Client: The target is a META domain-containing protein from Corallincola: MKENKMQRHGKKRAWCVLAFITLWPLIGCAPSDQLTPRYSLVGEWIVTSMEGTDLVTNTPITFRFAPDETIAGTGGCNQFSGAYFVENDALRFGQFMVTAMNCKKAQNAQEKHFFANMGLVNQFELAGDTLLLISGDSDIVITAKAMN

The starting antibody Fv, with heavy (H:) and light (L:) chains each numbered sequentially, is: VH: EVQLQESGPSLVKPSQTLSLTCSVTGDSVTRYIWSWIRKFPGNKLEYMGYIETNGDTDYHPSLKSRISITRDTSKNQYYLQLNSVTTEDTATYYCARLLPYYWGQGTSVTVSS VL: DIVLTQSPATLSVTPGDSVSLSCRASQSINVSLHWYQQKSHESPRLLIKYGTIKASGIPSRFSGSGSGTDFTLSINSVETEDFGMYFCQQTKSDPFTFGGGTKLEIK

Computed backbone of the complex, before any changes:
Amino acid sequence: MKENKMQRHGKKRAWCVLAFITLWPLIGCAPSDQLTPRYSLVGEWIVTSMEGTDLVTNTPITFRFAPDETIAGTGGCNQFSGAYFVENDALRFGQFMVTAMNCKKAQNAQEKHFFANMGLVNQFELAGDTLLLISGDSDIVITAKAMN
Amino acid sequence: EVQLQESGPSLVKPSQTLSLTCSVTGDSVTRYIWSWIRKFPGNKLEYMGYIETNGDTDYHPSLKSRISITRDTSKNQYYLQLNSVTTEDTATYYCARLLPYYWGQGTSVTVSS
Amino acid sequence: DIVLTQSPATLSVTPGDSVSLSCRASQSINVSLHWYQQKSHESPRLLIKYGTIKASGIPSRFSGSGSGTDFTLSINSVETEDFGMYFCQQTKSDPFTFGGGTKLEIK
Repeated sequence: MKENKMQRHGKKRAWCVLAFITLWPLIGCAPSDQLTPRYSLVGEWIVTSMEGTDLVTNTPITFRFAPDETIAGTGGCNQFSGAYFVENDALRFGQFMVTAMNCKKAQNAQEKHFFANMGLVNQFELAGDTLLLISGDSDIVITAKAMN
Repeated sequence: EVQLQESGPSLVKPSQTLSLTCSVTGDSVTRYIWSWIRKFPGNKLEYMGYIETNGDTDYHPSLKSRISITRDTSKNQYYLQLNSVTTEDTATYYCARLLPYYWGQGTSVTVSS
Repeated sequence: DIVLTQSPATLSVTPGDSVSLSCRASQSINVSLHWYQQKSHESPRLLIKYGTIKASGIPSRFSGSGSGTDFTLSINSVETEDFGMYFCQQTKSDPFTFGGGTKLEIK
């Protein structure tokens, strides 16, 4: 029995050599955690369905998971930002900071459902360009597609 | 506890349409991704396609011209329809939830004249 | 399509042996690789998701490793109940694909 070296949480020392005069390529400039479940979330997403309501036409809900463990986006009316935390496939959000705009009734209602659903998330799944945000009751509460 | 059960004909003639039903208990077909997978003789598995919570479908490109996956939320069932079958469609067909984490028992389908 | 190549095709062992099963992807799939076990006359059962995460209820002798293109399923001290087929599956890109399988059989 043997075990191949893992890249999941193994990190190379990351420092960059700026001078090519030495002719030494810098090994470890790219963080090894880019091959992790958390890093698979990094990028922009657009919601295609969510629990409790149909989506309002021309009112996209989008968000970006950043490498620095922040999330930001729009619930269709307001902008929001906050922290996200990942361990394996477990996912939770910190309290969101949300702007205080008032939009039309349908947009406000959609956004209310979006933030309520985000508050229930404790797990994620990825399938191709599809992201599933899953509640503690094992229900899919938000489905999103990768934007890039 | 989630249970999936396939049902349908065990024998279909070439050029006909294969129609299978997956009956779901312990969960709602509106809450997850529900898929069809088939296992050919020789143990080769093929992911055929799925239906999402919003009803959108995604199909294997080689099947796209002849496959349809639909659901009936009042019966808590989802369906596979495969048109214009040939003997190469002989396989054990499974319905499954998610990616696929939960599998039905499978149903054997032979395409033969 | 992303091709998954499993090796070896057949692995003959005695209970108590430790083994490693390989799955290689034709291009990087990051961590989107899952392992299934299928015993005779049973439906497939999920063992490992996302390369390394053991599914609920799976014995500790099973573990997964790897990322990118090279993935390994390890069984430490094979038990008689472990014999059967093992498949890997990628869900990075549509269409989702399976490997050809590794048969684990008694020597």

Consultant: All structures and binding effects here are computed predictions, not measurements.

Client: If H:Y50V and H:N54Y are the only changes, does binding stay the same?

Consultant: No, it is predicted to decrease, so the start remains the working design. H:Tyr54 rests against target Ser49, as the asparagine does, and neither residue at H:50 touches the target steadily. H:Leu99 even gains contact with target Glu125, so the contacts don't explain the decline.

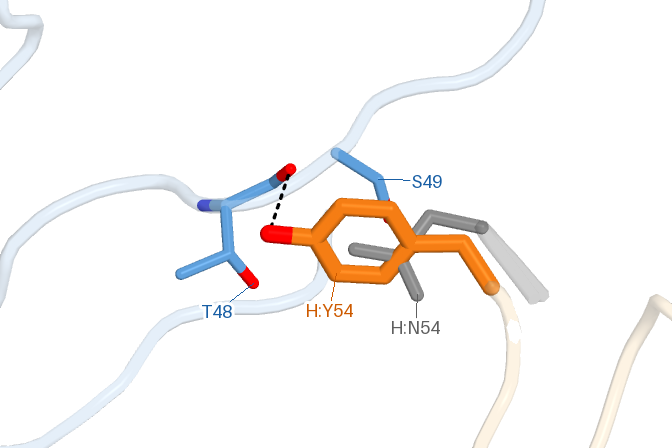
H:N54Y beside target Thr48 and Ser49, with the old side chain gray, the new one orange and target residues blue. Dashes in these pictures mark polar contacts in a single prediction; a bond that most other predictions lack is treated as absent in the text.

Client: Does L:F96N outperform the working design?

Consultant: No, its predicted binding is far worse. In the third light-chain loop, L:Phe96 lies against target Ala127 and Gly128, whose small size lets a ring approach the backbone. With asparagine, the binder cannot be placed reliably, perhaps because a small polar group cannot cover that patch.

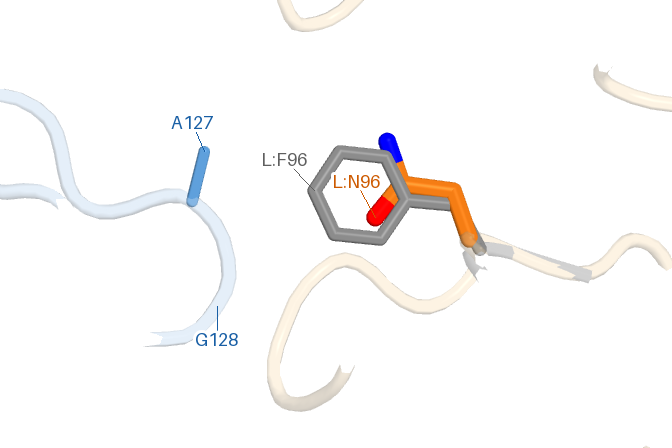
L:F96N, laid onto the earlier design's pose, with target Ala127 and Gly128.

Client: Suppose I claim that H:R31N with H:Y32V makes a better binder. Do you agree?

Consultant: I disagree; it is predicted to bind worse. In the first heavy-chain loop, H:Arg31 forms a salt bridge with target Asp139, while asparagine finds no steady partner. H:Val32 keeps contact with target Ile140 and adds Leu132, but loses the tyrosine's packing and backbone hydrogen bond with target Ser138. Either loss could matter.

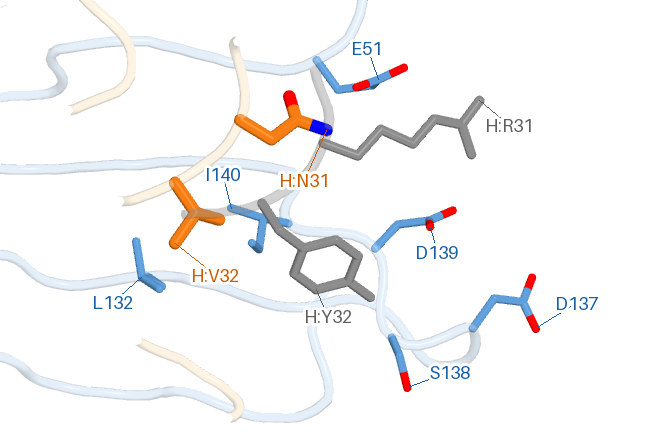
H:R31N and H:Y32V near target Leu132, Ser138, Asp139 and Ile140.

Client: Would you expect L:T91L to destabilise the complex?

Consultant: No, predicted stability stays about the same, and the replacement is not kept. The hydrogen bond from L:91 to target Gly128 joins two backbones and survives the swap. Leucine adds contact with target Ala127, but other contacts go, including those between H:Tyr101 and target Glu125, so gains and losses may cancel.

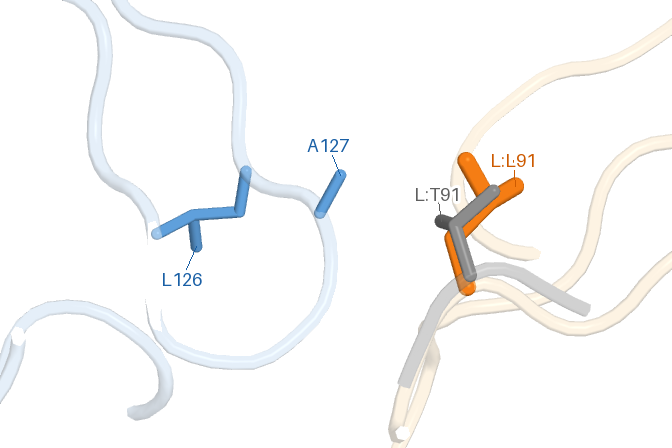
L:T91L beside target Leu126 and Ala127.

Client: Could L:N30T weaken the interaction?

Consultant: Unlikely; it is expected to stay similar. Both side chains sit against target Leu35 from the first light-chain loop, so that contact apparently doesn't require asparagine. The working design is unchanged.

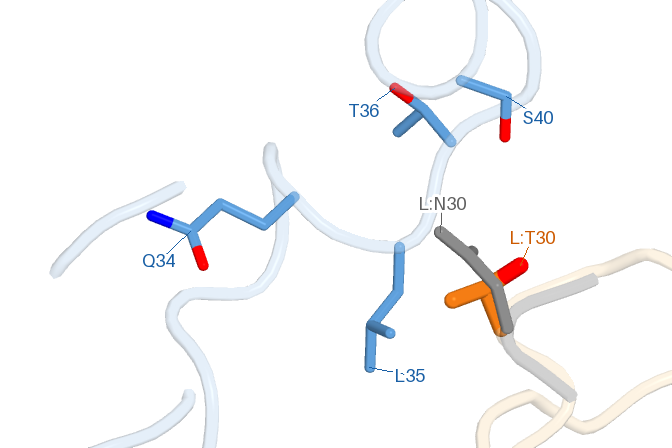
L:N30T with target Gln34, Leu35, Thr36 and Ser40.

Client: With only H:R31L and H:Y32F changed, would binding remain the same?

Consultant: No, it is predicted to fall sharply. Leucine lacks the charge that pairs with target Asp139, and phenylalanine lacks the hydroxyl that probably bonds to the backbone of target Ser138. No dependable bound arrangement emerges, so blaming those losses is an inference.

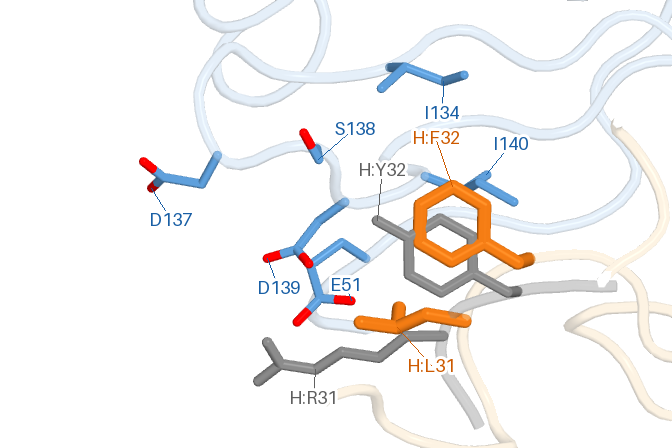
H:R31L and H:Y32F, laid onto the earlier design's pose, near target Ser138, Asp139 and Ile140.

Client: Is it fair to say that H:R31K with L:K92Y outperforms the working design?

Consultant: Yes, it is predicted to bind better and becomes the working design. H:Lys31 trades arginine's salt bridge with target Asp139 for packing there and a backbone-to-backbone hydrogen bond with target Ile140. L:92 only grazes target Gly128 either way. Elsewhere, L:Asn30 gains a hydrogen bond to target Ser40, while H:Tyr32 and H:Tyr101 lose theirs. Lysine may seat the loop better while keeping its positive charge, though this step doesn't separate the two replacements.

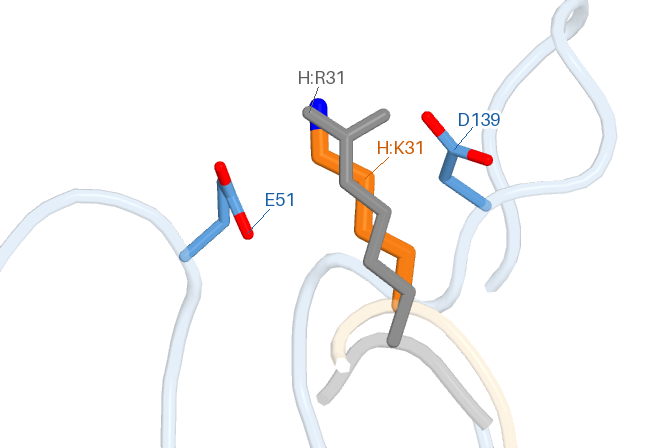
H:R31K with target Glu51 and Asp139.

Client: My claim is that H:I33F makes a better binder. Agree or disagree?

Consultant: Agree; predicted binding improves, and the replacement is carried forward. H:Ile33 touches target Leu132 and Ile140. Phenylalanine keeps both and also reaches target Thr130 and Thr143. The broader ring probably covers more of this largely nonpolar surface across the target's strands.

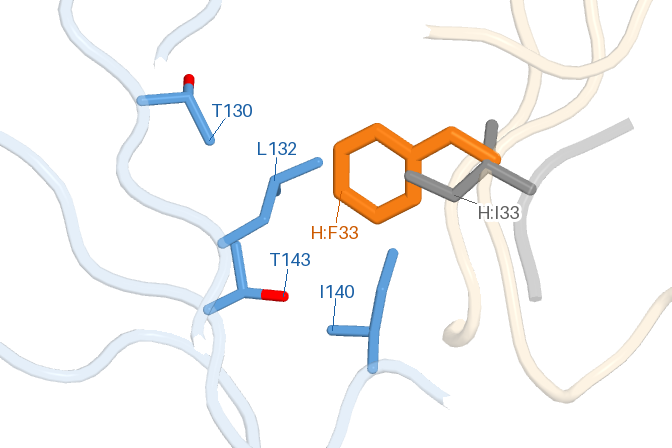
H:I33F among target Thr130, Leu132, Ile140 and Thr143.

Client: Would L:N30S with L:Y92K destabilise the complex?

Consultant: No, modelled stability is about level, so the working design stands. L:Asn30 hydrogen-bonds to target Ser40 and the Gln34 backbone and leans on Leu35, whereas serine only brushes that region. L:92, a lysine again, still just skims target Gly128. Neither L:Asn30 nor L:Tyr92 seems essential.

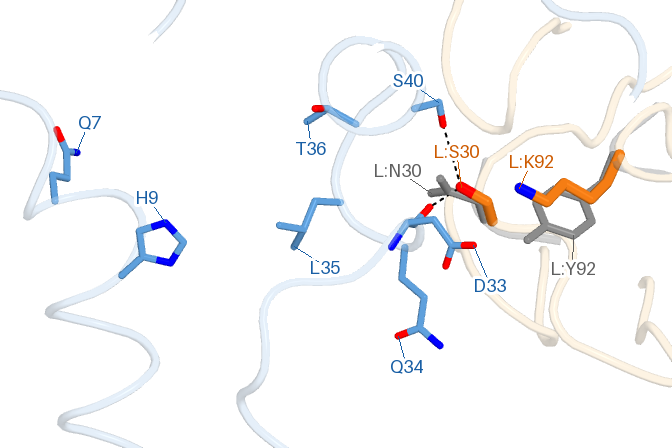
L:N30S and L:Y92K, with target residues including Gln34, Leu35 and Ser40.

Client: Could H:K31W with H:N54S weaken the interaction?

Consultant: Yes, the predicted weakening is large. In the working design, H:Lys31 now also forms a salt bridge with target Glu51, and H:Asn54 meets target Ser49. The variant has no trustworthy placement. Bulky, uncharged tryptophan plausibly suits the acidic surroundings poorly, but the serine may share the blame.

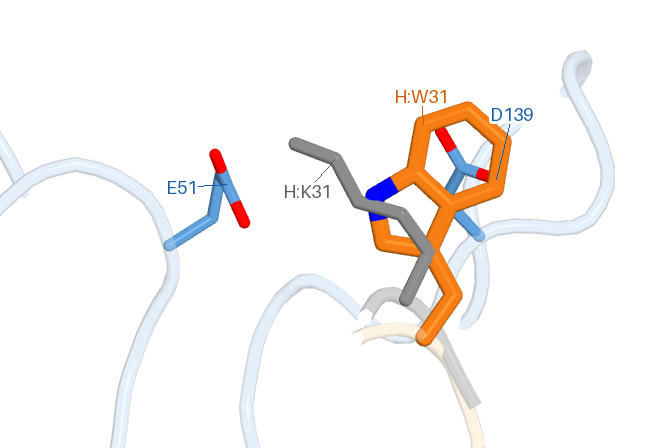
H:K31W, laid onto the earlier design's pose, with target Glu51 and Asp139.

Client: If L:F96S is the sole difference, is binding unchanged?

Consultant: No, predicted binding drops steeply. The ring that rests on target Ala127 is gone, and the binder's position becomes uncertain. Like asparagine, serine is small and polar, which suggests this site needs hydrophobic bulk.

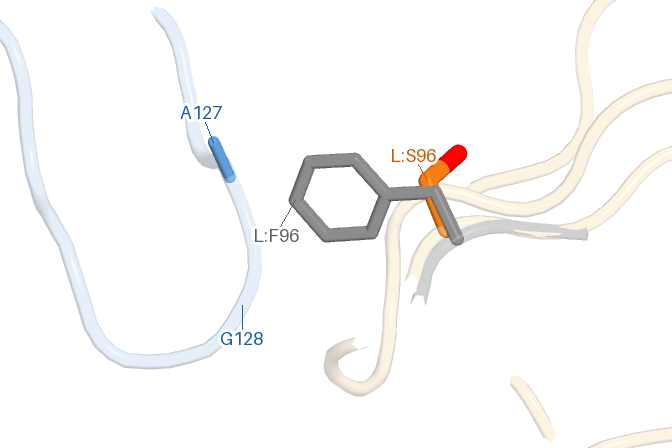
L:F96S, laid onto the earlier design's pose, beside target Ala127 and Gly128.

Client: Does L:S32R with L:D94I outperform the working design?

Consultant: It does in the predictions, and both replacements are kept. L:Ser32 has no steady target contact, whereas arginine lies against target Leu126 and hydrogen-bonds to the Gly128 backbone, although L:Asn30 loses its bond to target Ser40. Neither residue at L:94 engages the target steadily. Arginine's reach is a plausible explanation, but removing the aspartate's charge could also contribute.

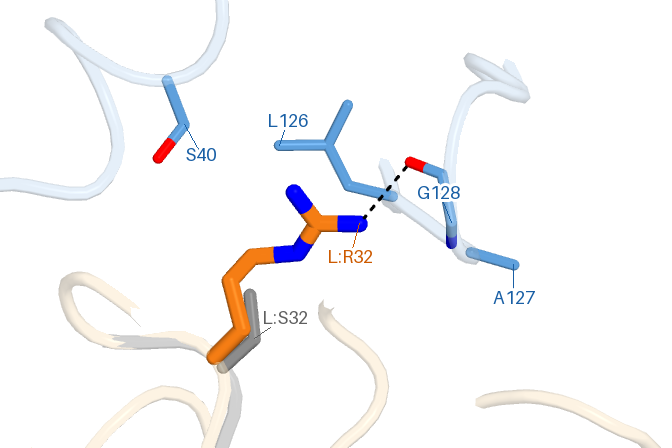
L:S32R with target Ser40, Leu126, Ala127 and Gly128.

Client: Say I claim that L:N30D with L:V31S binds better. Do you agree?

Consultant: I disagree; predicted binding is about equal, and neither is kept. L:Asp30 loses asparagine's hydrogen bond to the target Gln34 backbone and makes only glancing contacts. L:Ser31 exchanges valine's packing against target Leu35, Thr36 and Pro37 for a hydrogen bond to the Leu35 backbone, which may compensate.

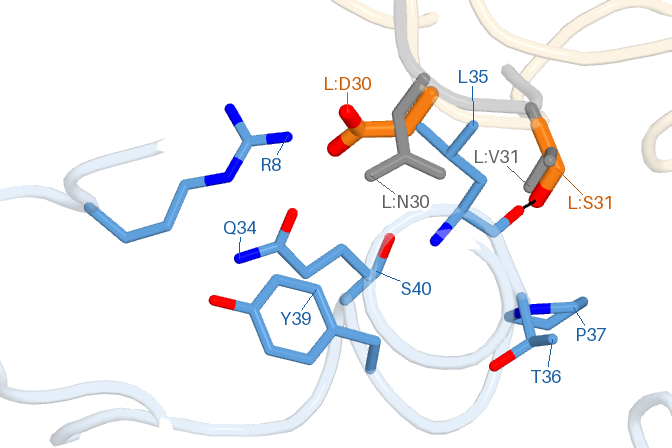
L:N30D and L:V31S near target Arg8, Gln34, Leu35, Thr36, Pro37 and Ser40.

Client: Would you expect L:V31S alone to destabilise the complex?

Consultant: No, computed stability is much the same, so valine stays. Serine keeps contact with target Thr36 and replaces the other packing with hydrogen bonding to the target Leu35 backbone, apparently an even trade.

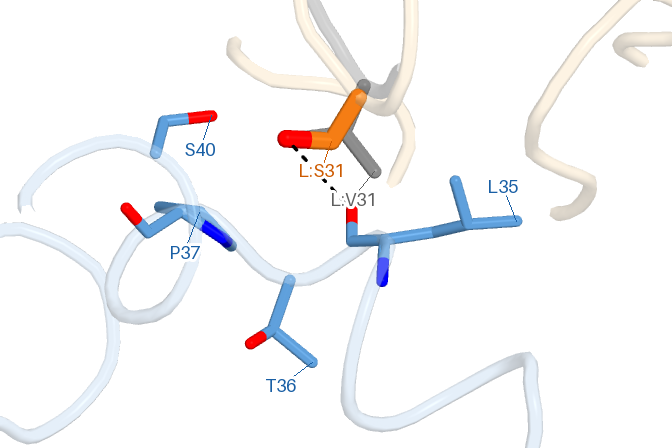
L:V31S with target Leu35, Thr36, Pro37 and Ser40.

Client: Which design comes out best overall?

Consultant: The one carrying H:R31K, H:I33F, L:S32R, L:K92Y and L:D94I, predicted to bind far better than the start, with a confidently modelled interface: VH: EVQLQESGPSLVKPSQTLSLTCSVTGDSVTKYFWSWIRKFPGNKLEYMGYIETNGDTDYHPSLKSRISITRDTSKNQYYLQLNSVTTEDTATYYCARLLPYYWGQGTSVTVSS VL: DIVLTQSPATLSVTPGDSVSLSCRASQSINVRLHWYQQKSHESPRLLIKYGTIKASGIPSRFSGSGSGTDFTLSINSVETEDFGMYFCQQTYSIPFTFGGGTKLEIK

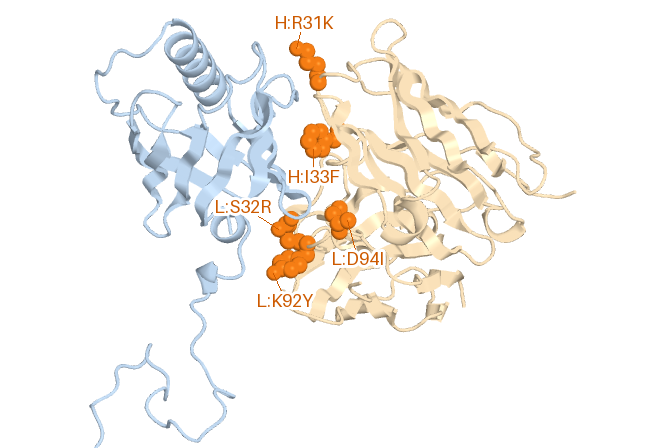
The whole final complex, with the target pale blue, the binder pale orange and side chains that differ from the start as orange spheres.

Client: What does this target want from a binder?

Consultant: The predictions favor aromatic rings at two sites: L:Phe96 against target Ala127 and Gly128, and H:Phe33 across target Thr130, Leu132, Ile140 and Thr143. Less certainly, since the evidence comes from paired replacements, they favor lysine at H:31 near target Glu51 and Asp139, tyrosine at H:32 against target Ser138 and Ile140, and a long hydrogen-bond donor at L:32 reaching the target Gly128 backbone.

The best model also retains salt bridges from H:Glu52 to target Lys145 and from L:Lys49 to target Asp89 and Glu125, plus hydrogen bonds from L:Tyr50 to target Glu125 and Leu126, though no step tests them. L:30, L:31 and L:91 tolerate the replacements tried. The predictions argue against small polar residues at L:96 and, more tentatively, against giving up the positive charge at H:31.